A binder for this site on bovine COMM domain-containing protein 9 has to satisfy several kinds of chemistry at once. The surface combines greasy helical faces, a strand edge whose backbone needs hydrogen-bond partners, and scattered charges that are costly to bury unpaired. Here an 80-residue minibinder was mutated against that surface, with each mutant made from the best design so far, the current lead, and compared with it. All structures and outcomes were computed rather than measured, so any statement about binding is a prediction.

Target sequence: AALTAENFAALQSLLKASSKDVVRQLCQESFSSSALGSKNLLDVTCSSLSVTQEEAEQLLQALHRLTRLAVFRDLSSAEAILALFPENFHQNLKNLLTKIILEHVSAWRAEAQVNQISLPRLVDLDWRVDIKTSSDSISRMAVPTCLLQMKIQEDPSLCGDRPSVSDVTVELSKETLDTMLDGLGRIRDQLSAVASK

Starting binder: PSALELMDEIVEEAIEFLEDAREAMENRDFTATGKMSMSRLDDPRLGKVREGLTGLFLFPKFAPVYLAYLEDAVEYLANQ

Computed backbone of the complex, before any changes:
Amino acid sequence: AALTAENFAALQSLLKASSKDVVRQLCQESFSSSALGSKNLLDVTCSSLSVTQEEAEQLLQALHRLTRLAVFRDLSSAEAILALFPENFHQNLKNLLTKIILEHVSAWRAEAQVNQISLPRLVDLDWRVDIKTSSDSISRMAVPTCLLQMKIQEDPSLCGDRPSVSDVTVELSKETLDTMLDGLGRIRDQLSAVASK
Amino acid sequence: PSALELMDEIVEEAIEFLEDAREAMENRDFTATGKMSMSRLDDPRLGKVREGLTGLFLFPKFAPVYLAYLEDAVEYLANQ
Repeated sequence: AALTAENFAALQSLLKASSKDVVRQLCQESFSSSALGSKNLLDVTCSSLSVTQEEAEQLLQALHRLTRLAVFRDLSSAEAILALFPENFHQNLKNLLTKIILEHVSAWRAEAQVNQISLPRLVDLDWRVDIKTSSDSISRMAVPTCLLQMKIQEDPSLCGDRPSVSDVTVELSKETLDTMLDGLGRIRDQLSAVASK
Repeated sequence: PSALELMDEIVEEAIEFLEDAREAMENRDFTATGKMSMSRLDDPRLGKVREGLTGLFLFPKFAPVYLAYLEDAVEYLANQ
């Protein structure tokens, strides 16, 4: 999917960078599969650009999407990368980002292919419903929440022995479930449309 | 089955898995549970699907990013 208007708006925070090297570093660090969950990267982004955490998260999501899309579409020319941006995008920033992507897309493609940046292997999922309680929020004392339990397997090449399996639990609010289901519904519709052709 | 057929089946299973969770939450059914295996994503043709679904479940705060990856995966598989 193409980048959204919100993604392009978030990229403009890069204009606050003190140097082109800051922009280059953020692009490189945002490519990793684990970048979006990295508190260190978030903190560095906030301090480097003097932006809020929300602004930094939006920027990192946009940079992650942009760099990953360039690899996914196998873009290898300035013209192809420039075409990702809307006509009214900041010209100097667009040119800088295009140059940075050109410099790194081959290395990023190779990195993605050899699993060096792969997310952990997700093996099994289960959910259960629990109650979210708080003494500070009496009106919300009995709010249901979904606990998603996941079994993940680390890459054997990183362990040195046999791969370990660990448990991770995340909380899914109704709002988050609705977002996930709406998106998966669109993907199901897309799959149906492709199959009918 | 083709890679697109496998993706379609897995996406439908994920939808059912999450719909059941949402229904259990709405009904306050604390005894309900659901399970889903990701083993079919070991198919090497489904690497992009695996990345999208893994990210979606592991990092739900960033669901729009991983949903976009799944949309890209449909396009990729359709052009194979």

## Mutant 1: D8→K/Y69→E

In the binder's first helix, D8 only grazed target L191. In its third, Y69 hydrogen-bonded to target H64 and lay against H64 and R68.

The mutant scored slightly above the start and became the current lead. K8 rested on target L191 and S192 and hydrogen-bonded to the serine, while E69 kept the bond to H64. Lysine's reach may have helped, as may an acid near the target's arginines, but neither mutation was tested alone.

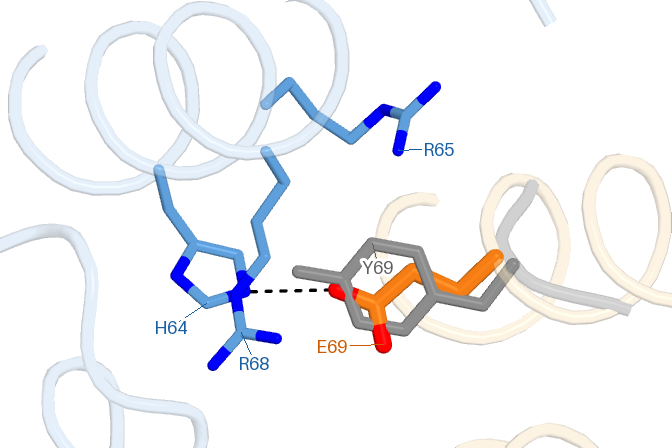
Y69→E beside target H64, R65 and R68, with the old side chain gray, the new one orange and target residues blue. Here and below, any dashes link polar atoms that lie close in one sampled model; the description keeps to bonds found in a majority of the models.

## Mutant 2: K8→E/T54→S

Binder K8 touched target L191 and S192, and T54, in the second helix, touched target L119 and L122.

This pair scored about level with the current lead and was dropped. E8 still hydrogen-bonded to S192, and S54 held L122 but lost L119. Either charge could evidently reach the serine from position 8.

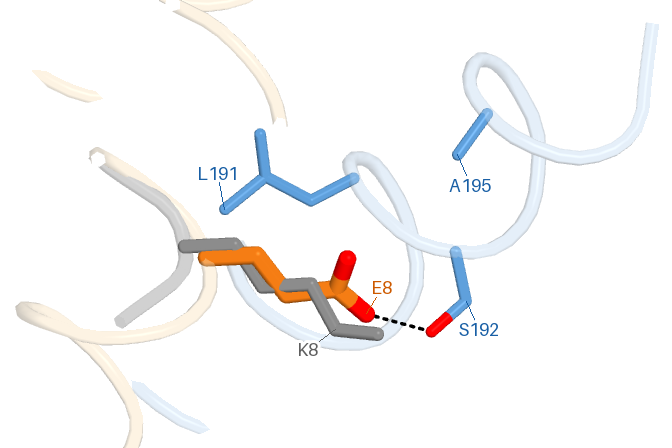
K8→E near target L191, S192 and A195.

## Mutant 3: G47→P/K48→L

Neither G47 nor K48, both in the binder's second helix, had a steady contact with the target.

The result scored slightly above the current lead, and both mutations were carried forward. The new residues made no steady contact either, so the contacts do not explain the gain. One possibility is that proline, far less flexible than glycine, steadied the start of the helix.

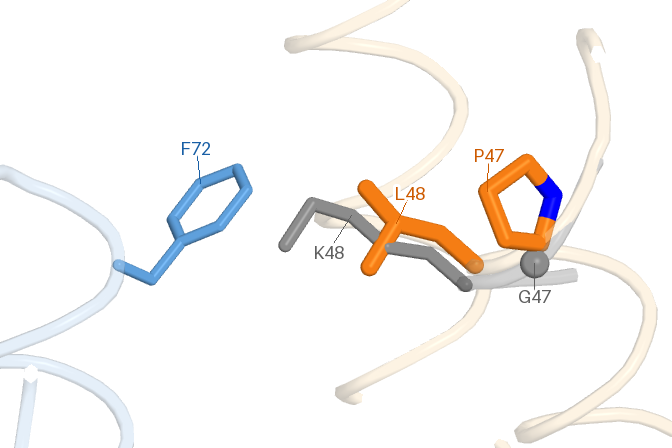
G47→P/K48→L with target F72.

## Mutant 4: M25→I/R50→Y

First-helix M25 lay against target V129, T145, C146 and K174, while second-helix R50 touched target I117.

The mutant roughly tied with the current lead, which stayed. I25 exchanged target K174 for P144, and Y50 added hydrogen bonds to the target backbone at P120 and L122. Binder R28 lost its bond to target A142, so gains and losses may have cancelled.

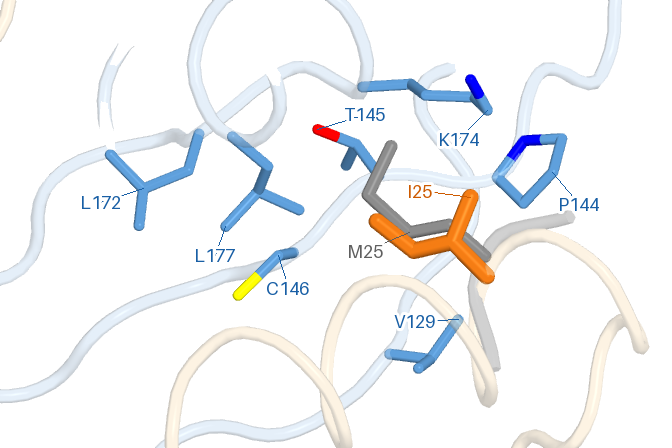
M25→I among target V129, P144, T145, C146 and K174.

## Mutant 5: F59→Y

F59, in the loop after the binder's second helix, just brushed target L119.

Adding a hydroxyl left the score essentially unchanged, and it was not kept. Y59 met target G37 but formed no hydrogen bond with the target, which may be why the polar group added little.

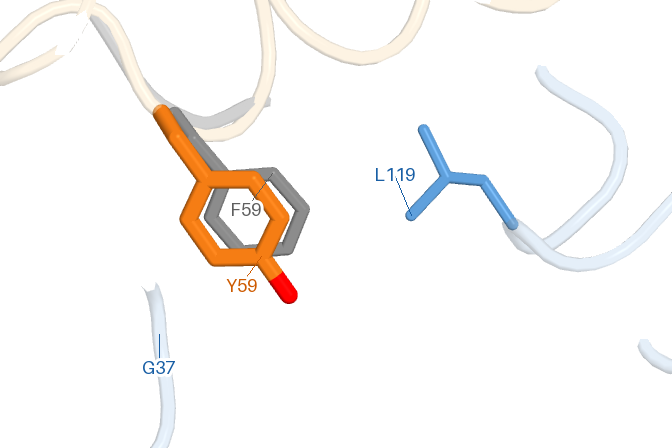
F59→Y near target G37 and L119.

## Mutant 6: M38→L/V65→I

Binder loop residue M38 contacted target L122, V123 and L125, and paired its backbone with V123. Third-helix V65 sat against target L36 and Q61.

This mutant probably scored below the current lead and was set aside. I65 kept the same partners, whereas L38 added target D124 but lost the backbone hydrogen bond. Branched leucine may fit the strand edge less easily than flexible methionine, though I65 could share the blame.

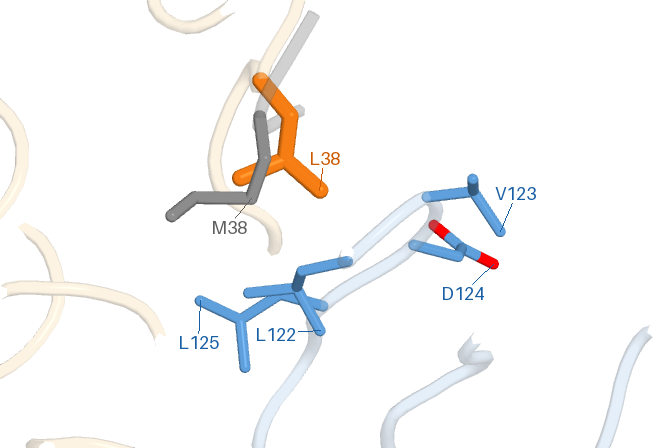
M38→L along target L122, V123, D124 and L125.

## Mutant 7: F62→N

F62, in the loop before the binder's third helix, covered target L36, G37 and Q61.

Asparagine scored below the current lead and was discarded. N62 still touched L36 and made hydrogen bonds to its backbone and to Q61, but no longer reached G37. Such bonds replace ones already made with water, and they probably could not repay the loss of a broad nonpolar ring.

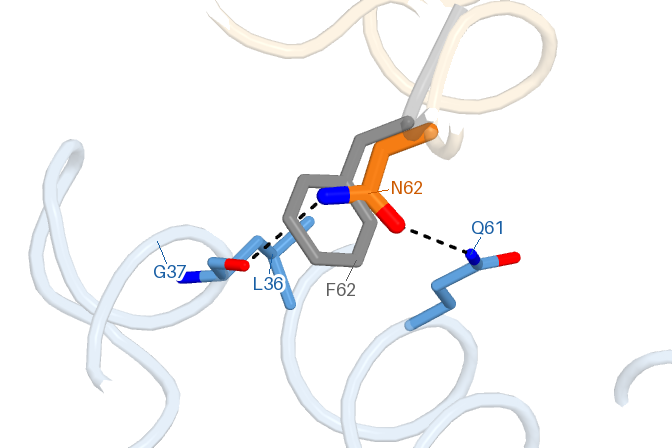
F62→N beside target L36, G37 and Q61.

## Mutant 8: A21→I/R22→L

On the binder's first helix, A21 touched target W127, while R22 formed a salt bridge with target D178 and leaned on L181.

The pair scored on a par with the current lead and went no further. I21 additionally reached target C146 and L177, and L22 met target K174. The salt bridge disappeared, as did binder F17's backbone hydrogen bond to W127, plausibly offsetting the added packing.

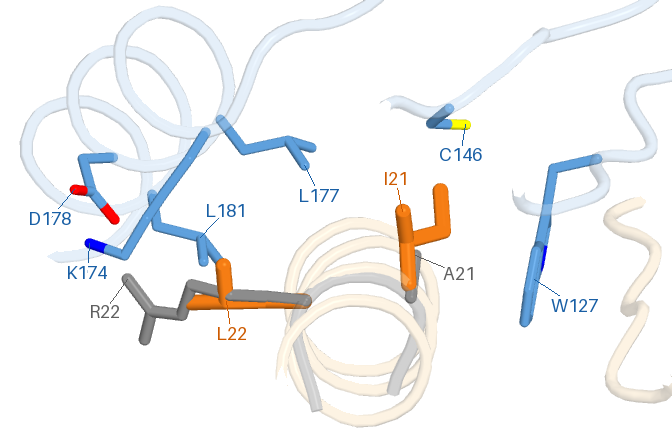
A21→I/R22→L among target W127, C146, K174, L177 and D178.

## Mutant 9: A21→Y

Binder A21, whose methyl group rested on target W127, was next changed alone.

Tyrosine probably scored below the current lead, so alanine stayed. Y21 contacted target W127, C146, L172 and L177, with hydrogen bonds to the backbones of C146 and L172. However, binder D20 lost W127 and binder M25 lost target V129 and T145. The large ring seems to have made room at its neighbours' expense.

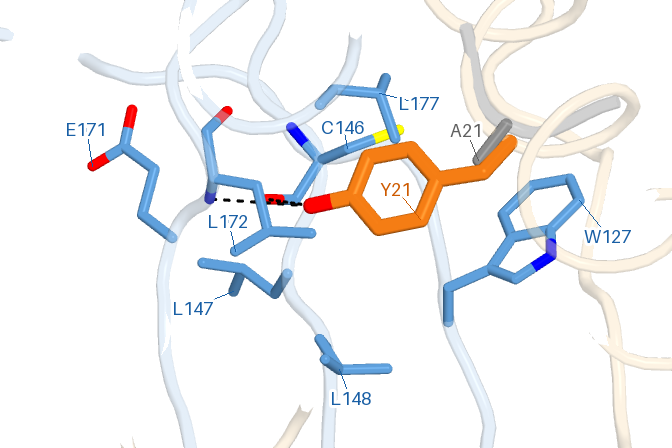
A21→Y among target W127, C146, L172 and L177.

## Mutant 10: R50→K/A68→D

Second-helix R50 lay against target I117, and third-helix A68 against target R65.

The mutant scored below the current lead, though with some doubt, and was not adopted. K50 shifted to target Q116, while D68 touched target A1 and formed a salt bridge with R65. These contacts do not explain a drop, although stripping water from the new acid might have cost more than the bridge returned.

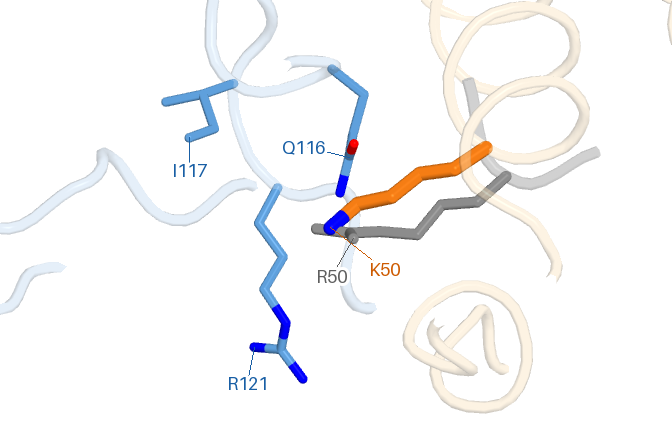
R50→K near target Q116, I117 and R121.

## Mutant 11: G52→A

G52 sat within the binder's second helix and had no lasting contact with the target.

Alanine scored plainly above the current lead and was carried forward. A52 had no lasting target contact either, although binder L48 now met target F72 and binder E71 gained a backbone hydrogen bond to target Q190. Alanine favors helices much more than glycine does, so a steadier helix is the likely explanation.

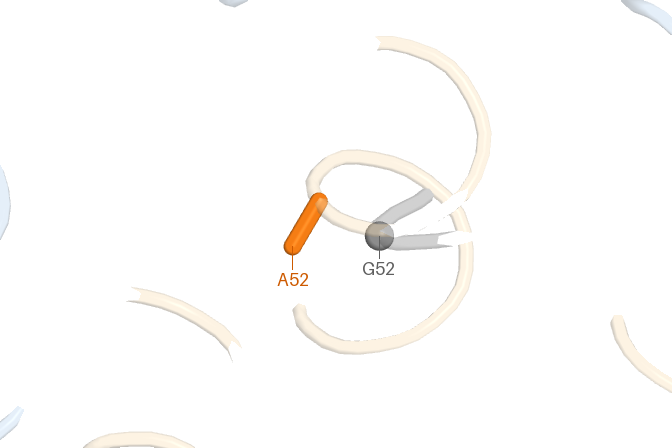
G52→A, with no target residue close enough to be drawn.

## Mutant 12: L53→F

The next residue along that helix, L53, also lacked a steady partner on the target.

Phenylalanine scored slightly above the current lead, and this mutant took over. F53 reached target L184, while binder L56 lost that same leucine and binder F57 lost target M180. The larger side chain probably filled nonpolar space, with those losses perhaps limiting the benefit.

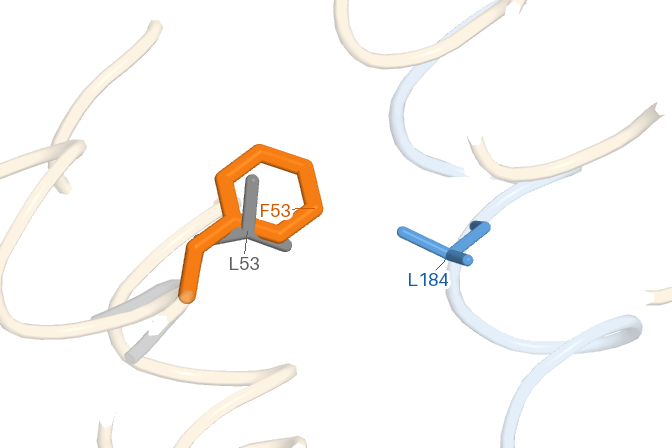
L53→F beside target L184.

## Mutant 13: F17→R/L58→Y

First-helix F17 lay across target L125, D126, W127 and L148, with a backbone hydrogen bond to W127. Second-helix L58 touched target M150 and V168.

Together the mutations scored about even with the current lead and were left behind. R17 retained only the backbone bond, while Y58 spread over target L119, P120, M150 and I152. A gain at one position may have masked a loss at the other.

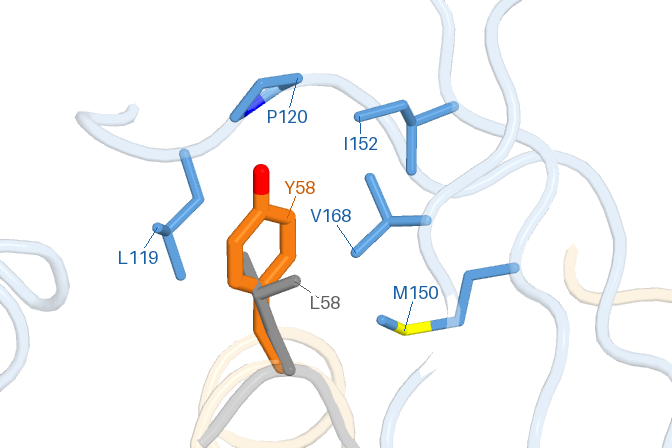
L58→Y among target L119, P120, M150, I152 and V168.

## Mutant 14: M7→F

M7, early in the binder's first helix, rested on target L191.

The score hardly moved, and methionine remained. F7 touched target I187 as well as L191. Binder V11 already covered both, so perhaps little surface was left to bury.

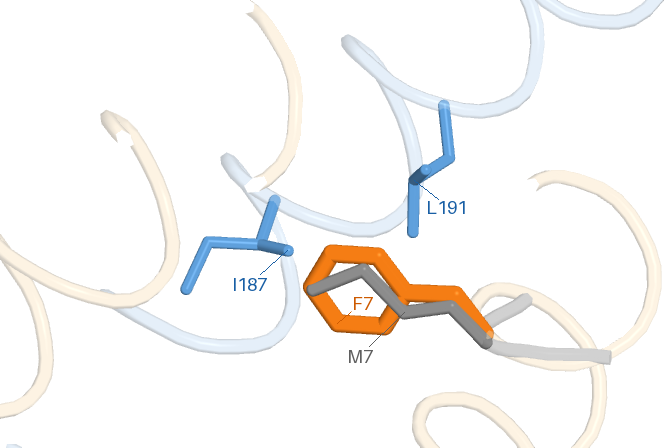
M7→F beside target I187 and L191.

## Mutant 15: L56→I

L56, in the binder's second helix, sat against target M180.

Its isomer scored level with the current lead and was not retained. I56 kept the same partner, suggesting that this spot accepted either branching pattern.

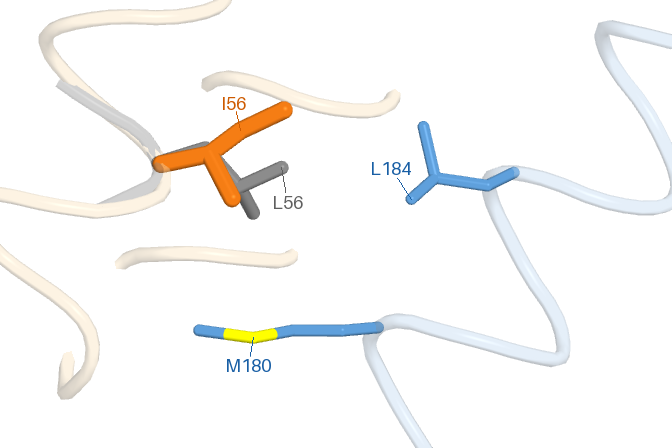
L56→I near target M180 and L184.

## Mutant 16: F59→M/A73→W

In the current lead, loop residue F59 touched target S34, G37 and L119, and third-helix A73 touched target F72.

This mutant scored neither clearly above nor below the current lead, which stood. M59 kept only L119, and W73 found no partner beyond F72 despite its size. Both positions may be tolerant, as the earlier tyrosine also suggested for position 59.

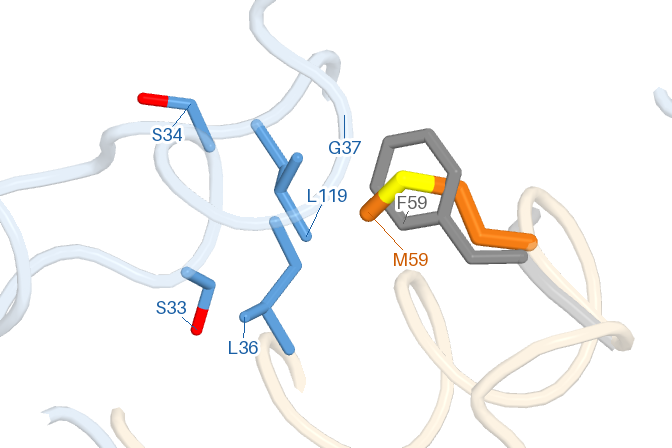
F59→M near target S34, G37 and L119.

## Mutant 17: G34→M/D72→Y

G34, in the binder's strand, paired its backbone with target W127. Third-helix D72 formed a salt bridge with target R65, hydrogen-bonded to the backbone of target A1 and touched target F72.

The combination scored below the current lead and was rejected. M34 kept the pairing and pressed against W127, which binder D20 no longer touched. Y72 kept A1 and F72 and added target L69, but gave up the salt bridge. Either the lost charge pair or crowding around W127 could have been responsible.

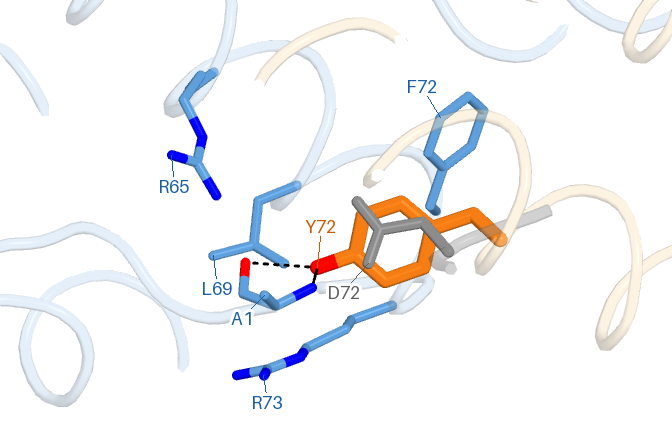
D72→Y among target A1, R65, L69 and F72.

## What the predictions favor

The best design was mutant 12, carrying D8→K/G47→P/K48→L/G52→A/L53→F/Y69→E. It scored far above the start, and its interface was predicted with confidence.

Final binder: PSALELMKEIVEEAIEFLEDAREAMENRDFTATGKMSMSRLDDPRLPLVREAFTGLFLFPKFAPVYLAELEDAVEYLANQ

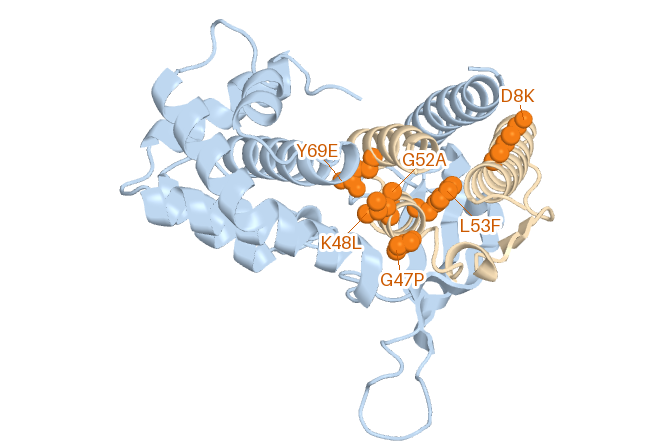
The final complex, with the target pale blue, the binder pale orange and side chains that differ from the start as orange spheres.

The predictions favor a broad nonpolar face. In the final model, binder V11, I15, L18, F53, L56, L67, L70 and V74 lined the target helix from L177 to L191, while binder F17, M25, F57 and L58 covered the target's strands. Many of these were never varied. The direct evidence supports phenylalanine at 62, against target L36 and Q61, and more mildly at 53, against target L184.

The favored polar contacts include backbone pairing from binder G34, M36 and M38 to target W127, L125 and V123. Acids also suit the third helix, where binder E69, E71 and D72 ended up paired with target R68, R186 and R65. Behind the interface, the predictions prefer helix-forming alanine to glycine at 52, and slightly favor P47 together with L48.

They argue against a small polar residue at 62, probably against a large ring at 21, and against G34→M/D72→Y. With less certainty, they also disfavor M38→L/V65→I and R50→K/A68→D. New hydrogen bonds or extra bulk often brought no predicted gain here, so each added contact should be weighed against what it displaces.